Side chain replacements in a minibinder against a LysR family regulator

The target is a LysR family transcriptional regulator from Tissierellia, possibly a single domain of it.

Target sequence: MLKIPKNVNIKITLYNNDYSFGNGICKLLLLIDEYKSINRACKEMRMAYSKAFKMINRAEADLNCTLLVGRIGGKGGGGSTLTPEARELIEIYQKLNIRTKEFVEKEIEELKNK

Starting binder sequence: MRPITREDEREIRPIFEAMARRVFVDGVDITHYSMRKYLAKLSRKTGVLQKDLKDFFEKVLAQVEEEVAREQAEERNQ

A model of the two together, with the target as the first chain:
């Protein structure tokens, strides 16, 4: 008799033509917003700066919008800030993850019950 | 506008390398907004597709990142 596992993991990627917005870039953008620095965010994630730069470029191209802007502020941390579009996308992505997980958990319980 | 050539890359590489070294040696962030403006200007001046210039910069950035990391590791091992 099958015992259905108690846990589920769901990966969501938002995209138009290529995979562009998933957990990795969402976490990266949140850390950039916290530190106002791509360098510091990359250090925390143990991610190559060049990889982060490429991820953001790909997402901006696929979404046809700007996610980050530089601030004039001088050496090392003039500041990188999220655009309103980036903040909205992150909010939508986070809500999707929560709602999708809740839905699937309910479906699993219903399928377990006769 | 036209695809990037190896001659274009050879002429542009020193400029992109200098920019990349500012990131990894001097700790300067290069934001996508300011880089996008720069690449658009370079695209208009050279006639090279902006997408190809962006892809080439990403390649140079990764190459310089590895080079600087090796340089710094060698310095620590002295």
């Amino acid at each position: 008799m099958l015992k259905i596992p108690k846990n589920v993991n769901i990966k969501i990627t938002l995209y138009n033509n290529d995979y562009s917005f998933g957990n990795g870039i969402c976490k990266l953008l949140l850390l950039i917003d916290e530190y106002k620095s791509i360098n510091r965010a990359c250090k925390e994630m143990r991610m190559a700066y060049s990889k982060a730069f490429k991820m953001i470029n790909r997402a901006e191209a696929d979404l046809n919008c700007t996610l980050l802007v530089g601030r004039i502020g001088g050496k090392g941390g003039g500041g990188s800030t999220l655009t309103p579009e980036a903040r909205e996308l992150i909010e939508i992505y986070q809500k999707l993850n929560i709602r999708t997980k809740e839905f699937v958990e309910k479906e699993i319980e219903e399928l377990k019950n006769k | 506008m036209r695809p990037i050539t190896r001659e274009d890359e050879r002429e542009i590489r020193p400029i992109f390398e200098a920019m990349a070294r500012r990131v990894f040696v001097d700790g300067v962030d290069i934001t996508h907004y300011s880089m996008r403006k720069y690449l658009a200007k370079l695209s208009r001046k050279t006639g090279v597709l902006q997408k190809d210039l962006k892809d080439f910069f990403e390649k140079v950035l990764a190459q310089v990142e590895e080079e600087v990391a090796r340089e710094q590791a060698e310095e620590r091992n002295q």

Every structure and binding effect described here was computed, and none was measured.

The first round made the replacement E65T in the binder's third helix. Compared with the starting design, which served as the reference, the prediction was worse. Glu65 had rested against target Ala48 and Tyr49, hydrogen bonding to the backbone of Tyr49 and Ser50 and to the Ser50 side chain. Threonine only grazed these residues, probably because it is too short to reach the same partners. The salt bridge from binder Arg36 to target Glu60 also disappeared.

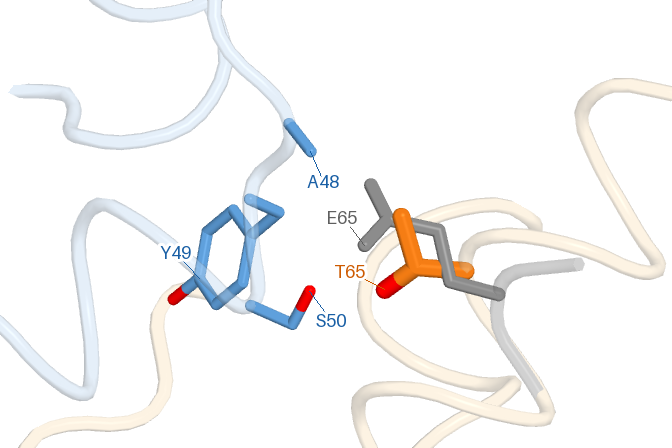
E65T beside target Ala48, Tyr49 and Ser50, with the old side chain in gray, the new one in orange and target residues in blue. Throughout, dashed lines are the polar contacts of just the one model drawn; the description keeps to bonds found in a majority of the models.

The sequence containing E58D, on the same helix, was predicted to bind more loosely. Glu58 had packed against target Phe53 and Lys54, hydrogen bonded to Asn57 and formed a salt bridge with Arg58. Aspartate carries the same charge on a side chain one carbon shorter, and it made only glancing contact, so reach seemed to matter here.

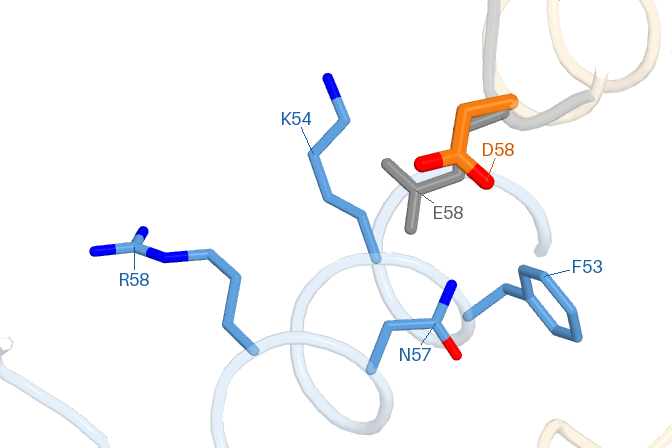
E58D with target Phe53, Lys54, Asn57 and Arg58.

Under Y33V, in the second helix, the computed affinity hardly moved. Tyr33 had lain against target Val69, whereas valine just brushed Thr66 and Leu68. The aromatic ring apparently contributed little, but with nothing gained, the reference kept its tyrosine.

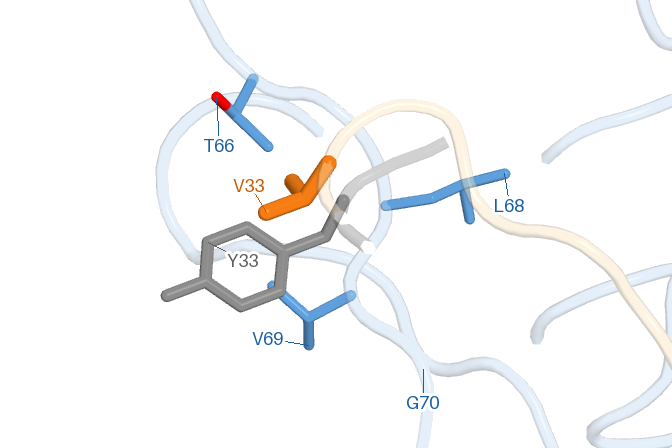
Y33V with target Thr66, Leu68, Val69 and Gly70.

In the L61V variant, predicted recognition of the target was poorer than in the reference. From the third helix, Leu61 had spanned target Tyr49, Ser50 and Phe53. Valine held on to Ser50 and Phe53 but lost Tyr49, and binder Asp29 lost its hydrogen bond to the backbone of target Asn39. The shorter side chain likely left this aromatic patch less well covered.

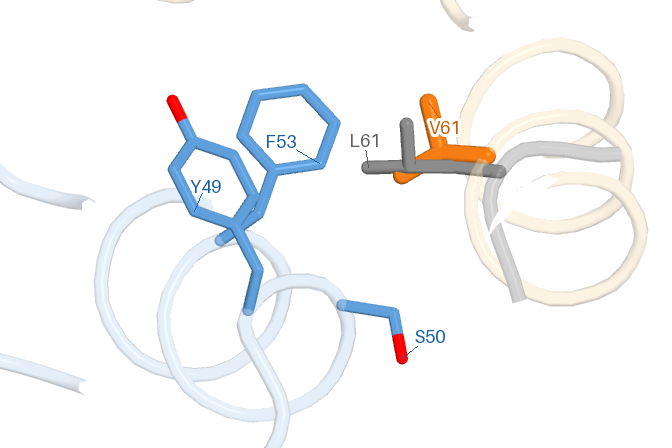
L61V with target Tyr49, Ser50 and Phe53.

Next came V23S in the first helix, and against the reference it was predicted to be far worse. Val23 had packed against target Tyr49. Serine gave that up and hydrogen bonded to target Asn39 instead. A new hydrogen bond often earns little, since both partners must first shed water, and this one seemed a poor trade for nonpolar contact with the tyrosine.

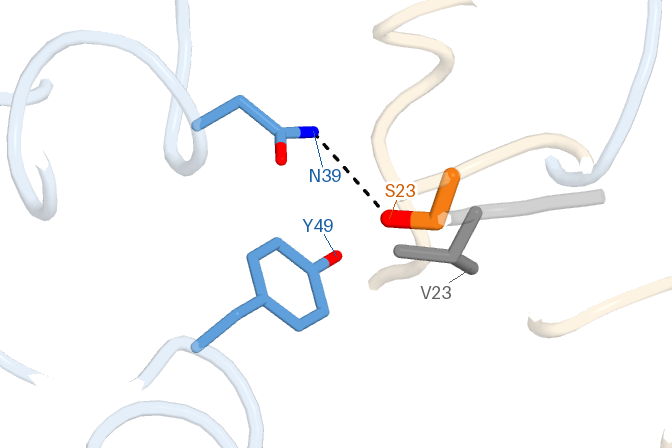
V23S with target Asn39 and Tyr49.

The sequence containing L61P was expected to bind far more loosely. Leucine had covered target Tyr49, Ser50 and Phe53, but the proline variant could not be placed reliably on the target, leaving no new contacts to compare. Proline lacks the backbone NH needed within a helix, so it may have distorted the third helix as well as removing the leucine's packing.

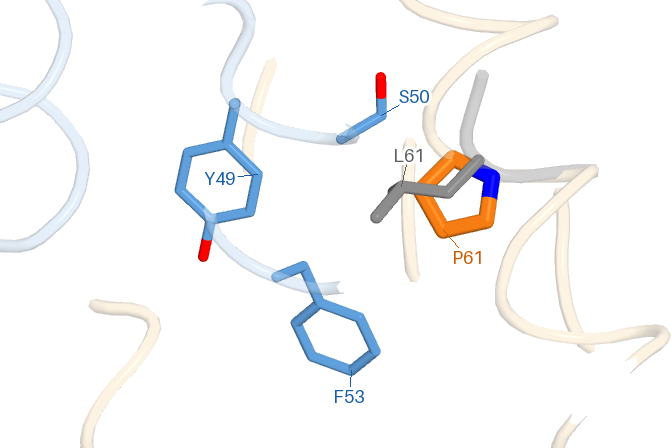
L61P laid onto the reference pose, with target Tyr49, Ser50 and Phe53.

Under K54M, also in the third helix, the predicted affinity rose. Binder Lys54 had leaned on target Asn57, with its positive charge close to that of target Arg58. Methionine, similarly long but neutral, packed against target Phe53, and binder Asp29 picked up a contact with target Gly77. Relief of charge repulsion and the new hydrophobic contact could both have helped. This variant became the reference, and Met54 was carried forward.

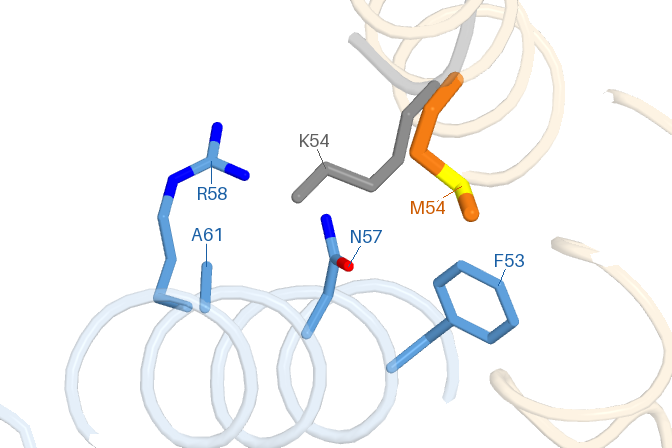
K54M with target Phe53, Asn57, Arg58 and Ala61.

In the E9Q variant, modelled recognition was about equal to that of the new reference. Neither glutamate nor glutamine at this first-helix position made lasting contact with the target, which probably explains why removing the charge mattered so little. The replacement was not kept.

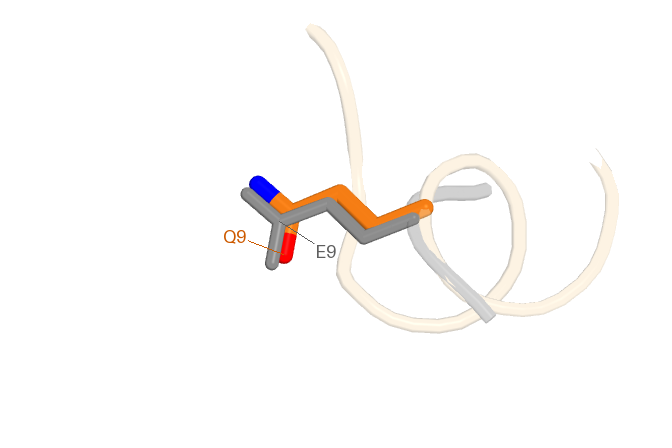
E9Q, with no target residue near enough to be drawn.

The following round tried G27S, in the loop between the first two helices, and the prediction was roughly equivalent to the reference. Gly27 had skimmed target Asn39, Gly76 and Gly77, and serine likewise just skimmed Asn39 and Gly77. Binder Asp29 lost its contact with target Gly77 at no evident cost. There seemed to be room for a small side chain but no reward for it, and glycine stayed.

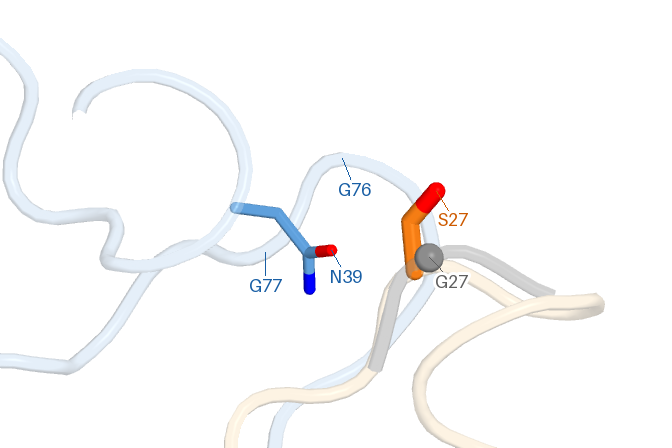
G27S with target Asn39, Gly76 and Gly77.

The sequence containing Y33W was predicted to bind about as tightly as the reference. Tyr33 by now lay against target Thr66 and Val69, and tryptophan shifted the contact to Val69 and Gly70. With valine and tryptophan both tolerated, this position facing a target loop looked fairly indifferent to size. Tyrosine was again retained.

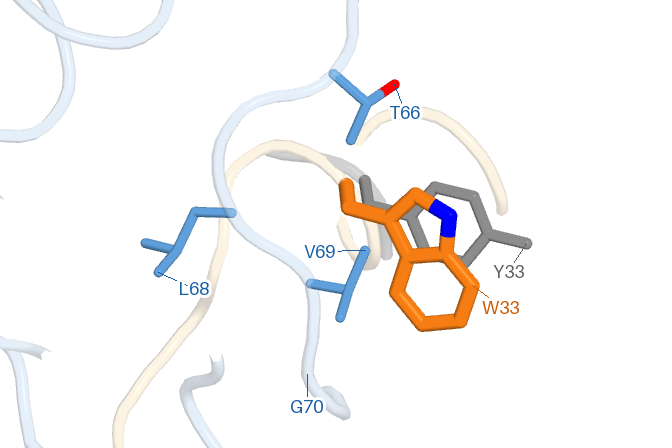
Y33W with target Thr66, Leu68, Val69 and Gly70.

Under H32Y, at the start of the second helix, the computed affinity fell. His32 had nestled against target Phe53, Ile56 and Asn57 and hydrogen bonded to the Phe53 backbone. Tyrosine lay against Asn57 and Glu60 instead, and binder Arg36 lost its salt bridge to that glutamate. The larger ring probably did not fit the hydrophobic spot beside Phe53 and Ile56.

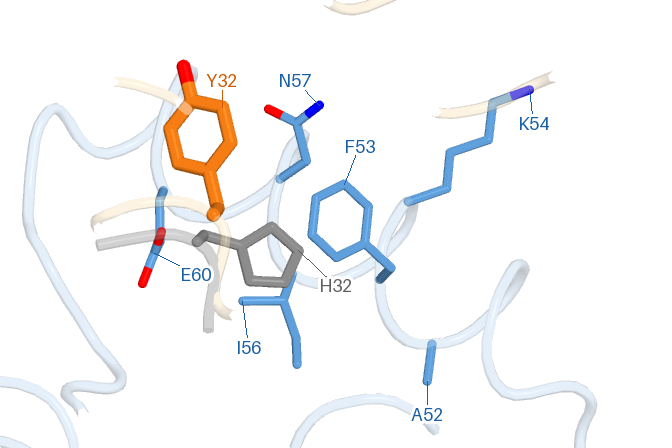
H32Y with target Phe53, Ile56, Asn57, Glu60 and their neighbours.

In the M19Q variant, predicted recognition was on a par with the reference. Met19, in the first helix, had made only faint contact with target Ile72, and glutamine made no persistent contact at all. There was apparently little to lose, and the reference stood.

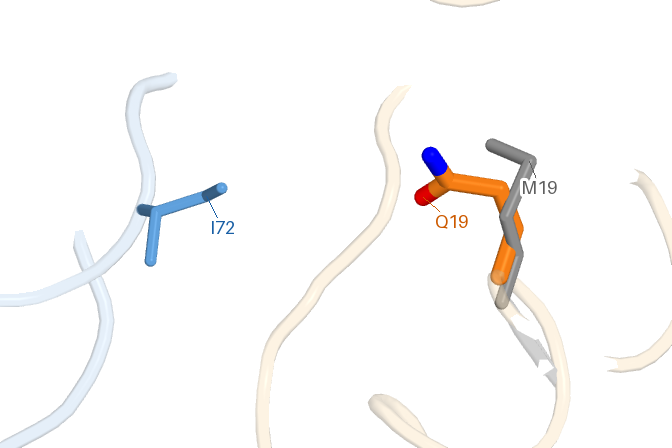
M19Q with target Ile72.

The next replacement, A62I in the third helix, was predicted to be worse than the reference. Alanine and isoleucine each only grazed target Ser50, so the contacts did not explain the drop.

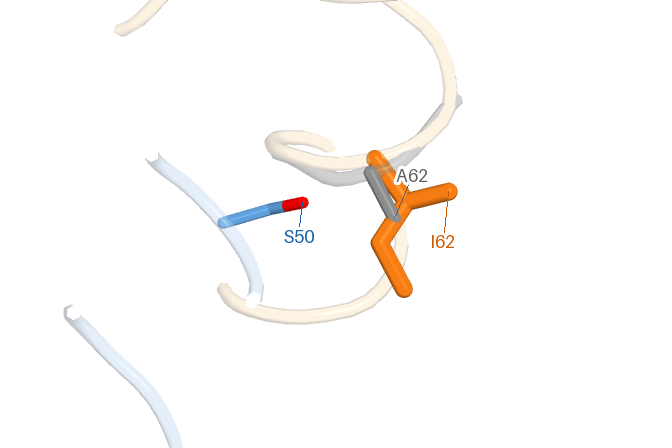
A62I with target Ser50.

The sequence containing V23F was modelled as binding more loosely. Phenylalanine still packed against target Tyr49, as valine had, but binder Asp29 lost its hydrogen bonds to the backbone and side chain of target Asn39, along with its contact with Gly77. The bulky ring may have nudged the neighbouring binder loop out of position.

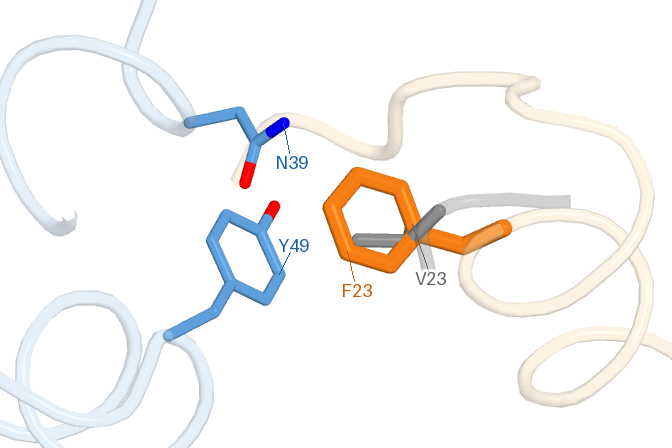
V23F with target Asn39 and Tyr49.

Under V23I, the predicted affinity stayed about level. Isoleucine preserved the packing against target Tyr49 without disturbing binder Asp29, and binder Met54 gained a contact with target Asn57. Taken with the serine and phenylalanine results, this suggested that position 23 needed a nonpolar side chain of modest size. Valine remained in the reference.

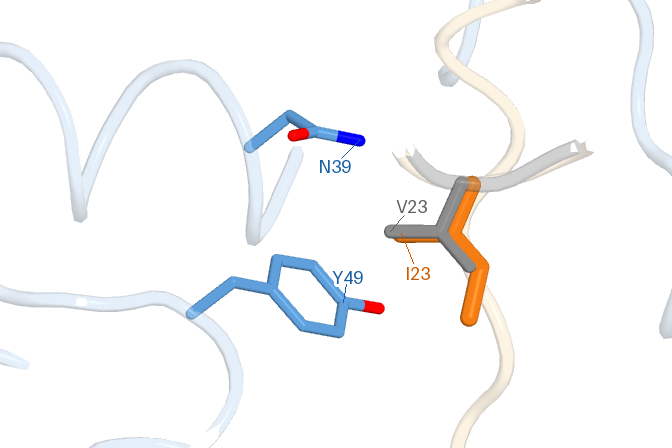
V23I with target Asn39 and Tyr49.

In the H32P variant, predicted recognition was greatly improved over the reference. Proline gave up the histidine's hydrogen bond to the target Phe53 backbone but kept the packing against Phe53, Ile56 and Asn57. Binder Met54 gained contact with target Asn57, while binder Thr31 lost contact with target Val69. These changes alone hardly accounted for so large a gain. One plausible reason is that position 32 begins a helix, where proline needs no backbone NH and its rigid ring can hold the chain in shape, unlike position 61 deeper within a helix. The replacement was kept.

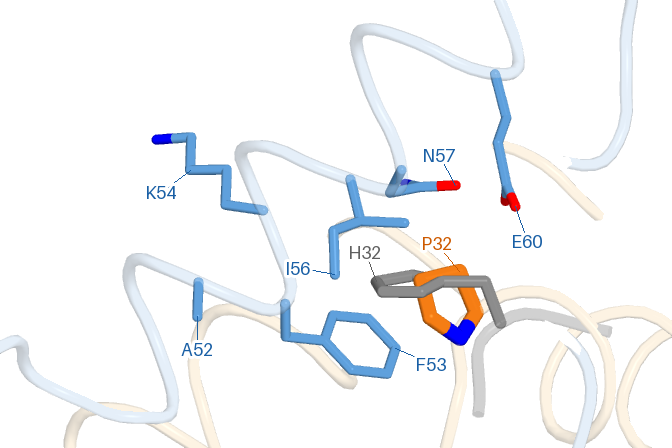
H32P with target Phe53, Ile56, Asn57, Glu60 and their neighbours.

The best design overall carried K54M and H32P. It was predicted to bind far better than the starting design, with a confidently modelled interface.

Final binder sequence: MRPITREDEREIRPIFEAMARRVFVDGVDITPYSMRKYLAKLSRKTGVLQKDLMDFFEKVLAQVEEEVAREQAEERNQ

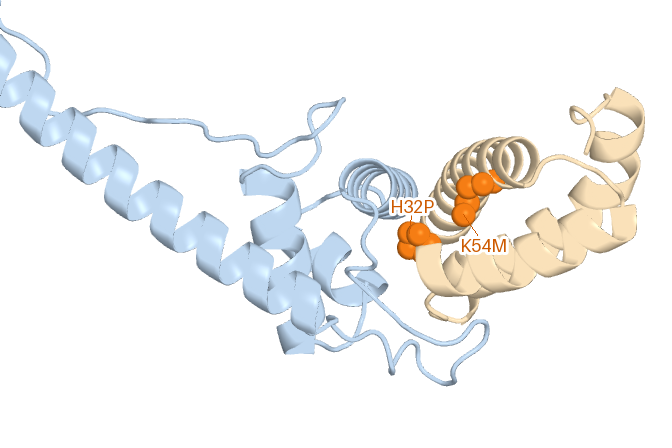
The whole final complex, with the target in pale blue, the binder in pale orange and the side chains from K54M and H32P as orange spheres.

For this target, the predictions favor a binder that covers Tyr49 and Phe53 with well-fitted nonpolar side chains. Binder Val23, Phe24 and Leu61 covered the tyrosine, while Pro32, Met35, Met54, Phe57 and again Leu61 surrounded the phenylalanine. Among the residues tried, the preferred ones were valine or isoleucine at 23, leucine at 61, compact and rigid proline at 32, and neutral methionine at 54.

Around that core, the predictions favor glutamates at binder positions 58 and 65, the first long enough to reach target Asn57 and Arg58, the second to reach the Tyr49 and Ser50 backbone. Binder Asp29, hydrogen bonded to target Ile38, Asn39 and Ser80, and binder Arg36, paired with target Glu60, also look worth preserving, although neither was replaced. Binder positions 9, 19, 27 and 33 tolerated the changes tried. The choices predicted to weaken binding were shorter side chains at 58, 61 or 65, serine or phenylalanine at 23, tyrosine at 32, isoleucine at 62, a positive charge at 54 beside target Arg58, and proline within the third helix at 61.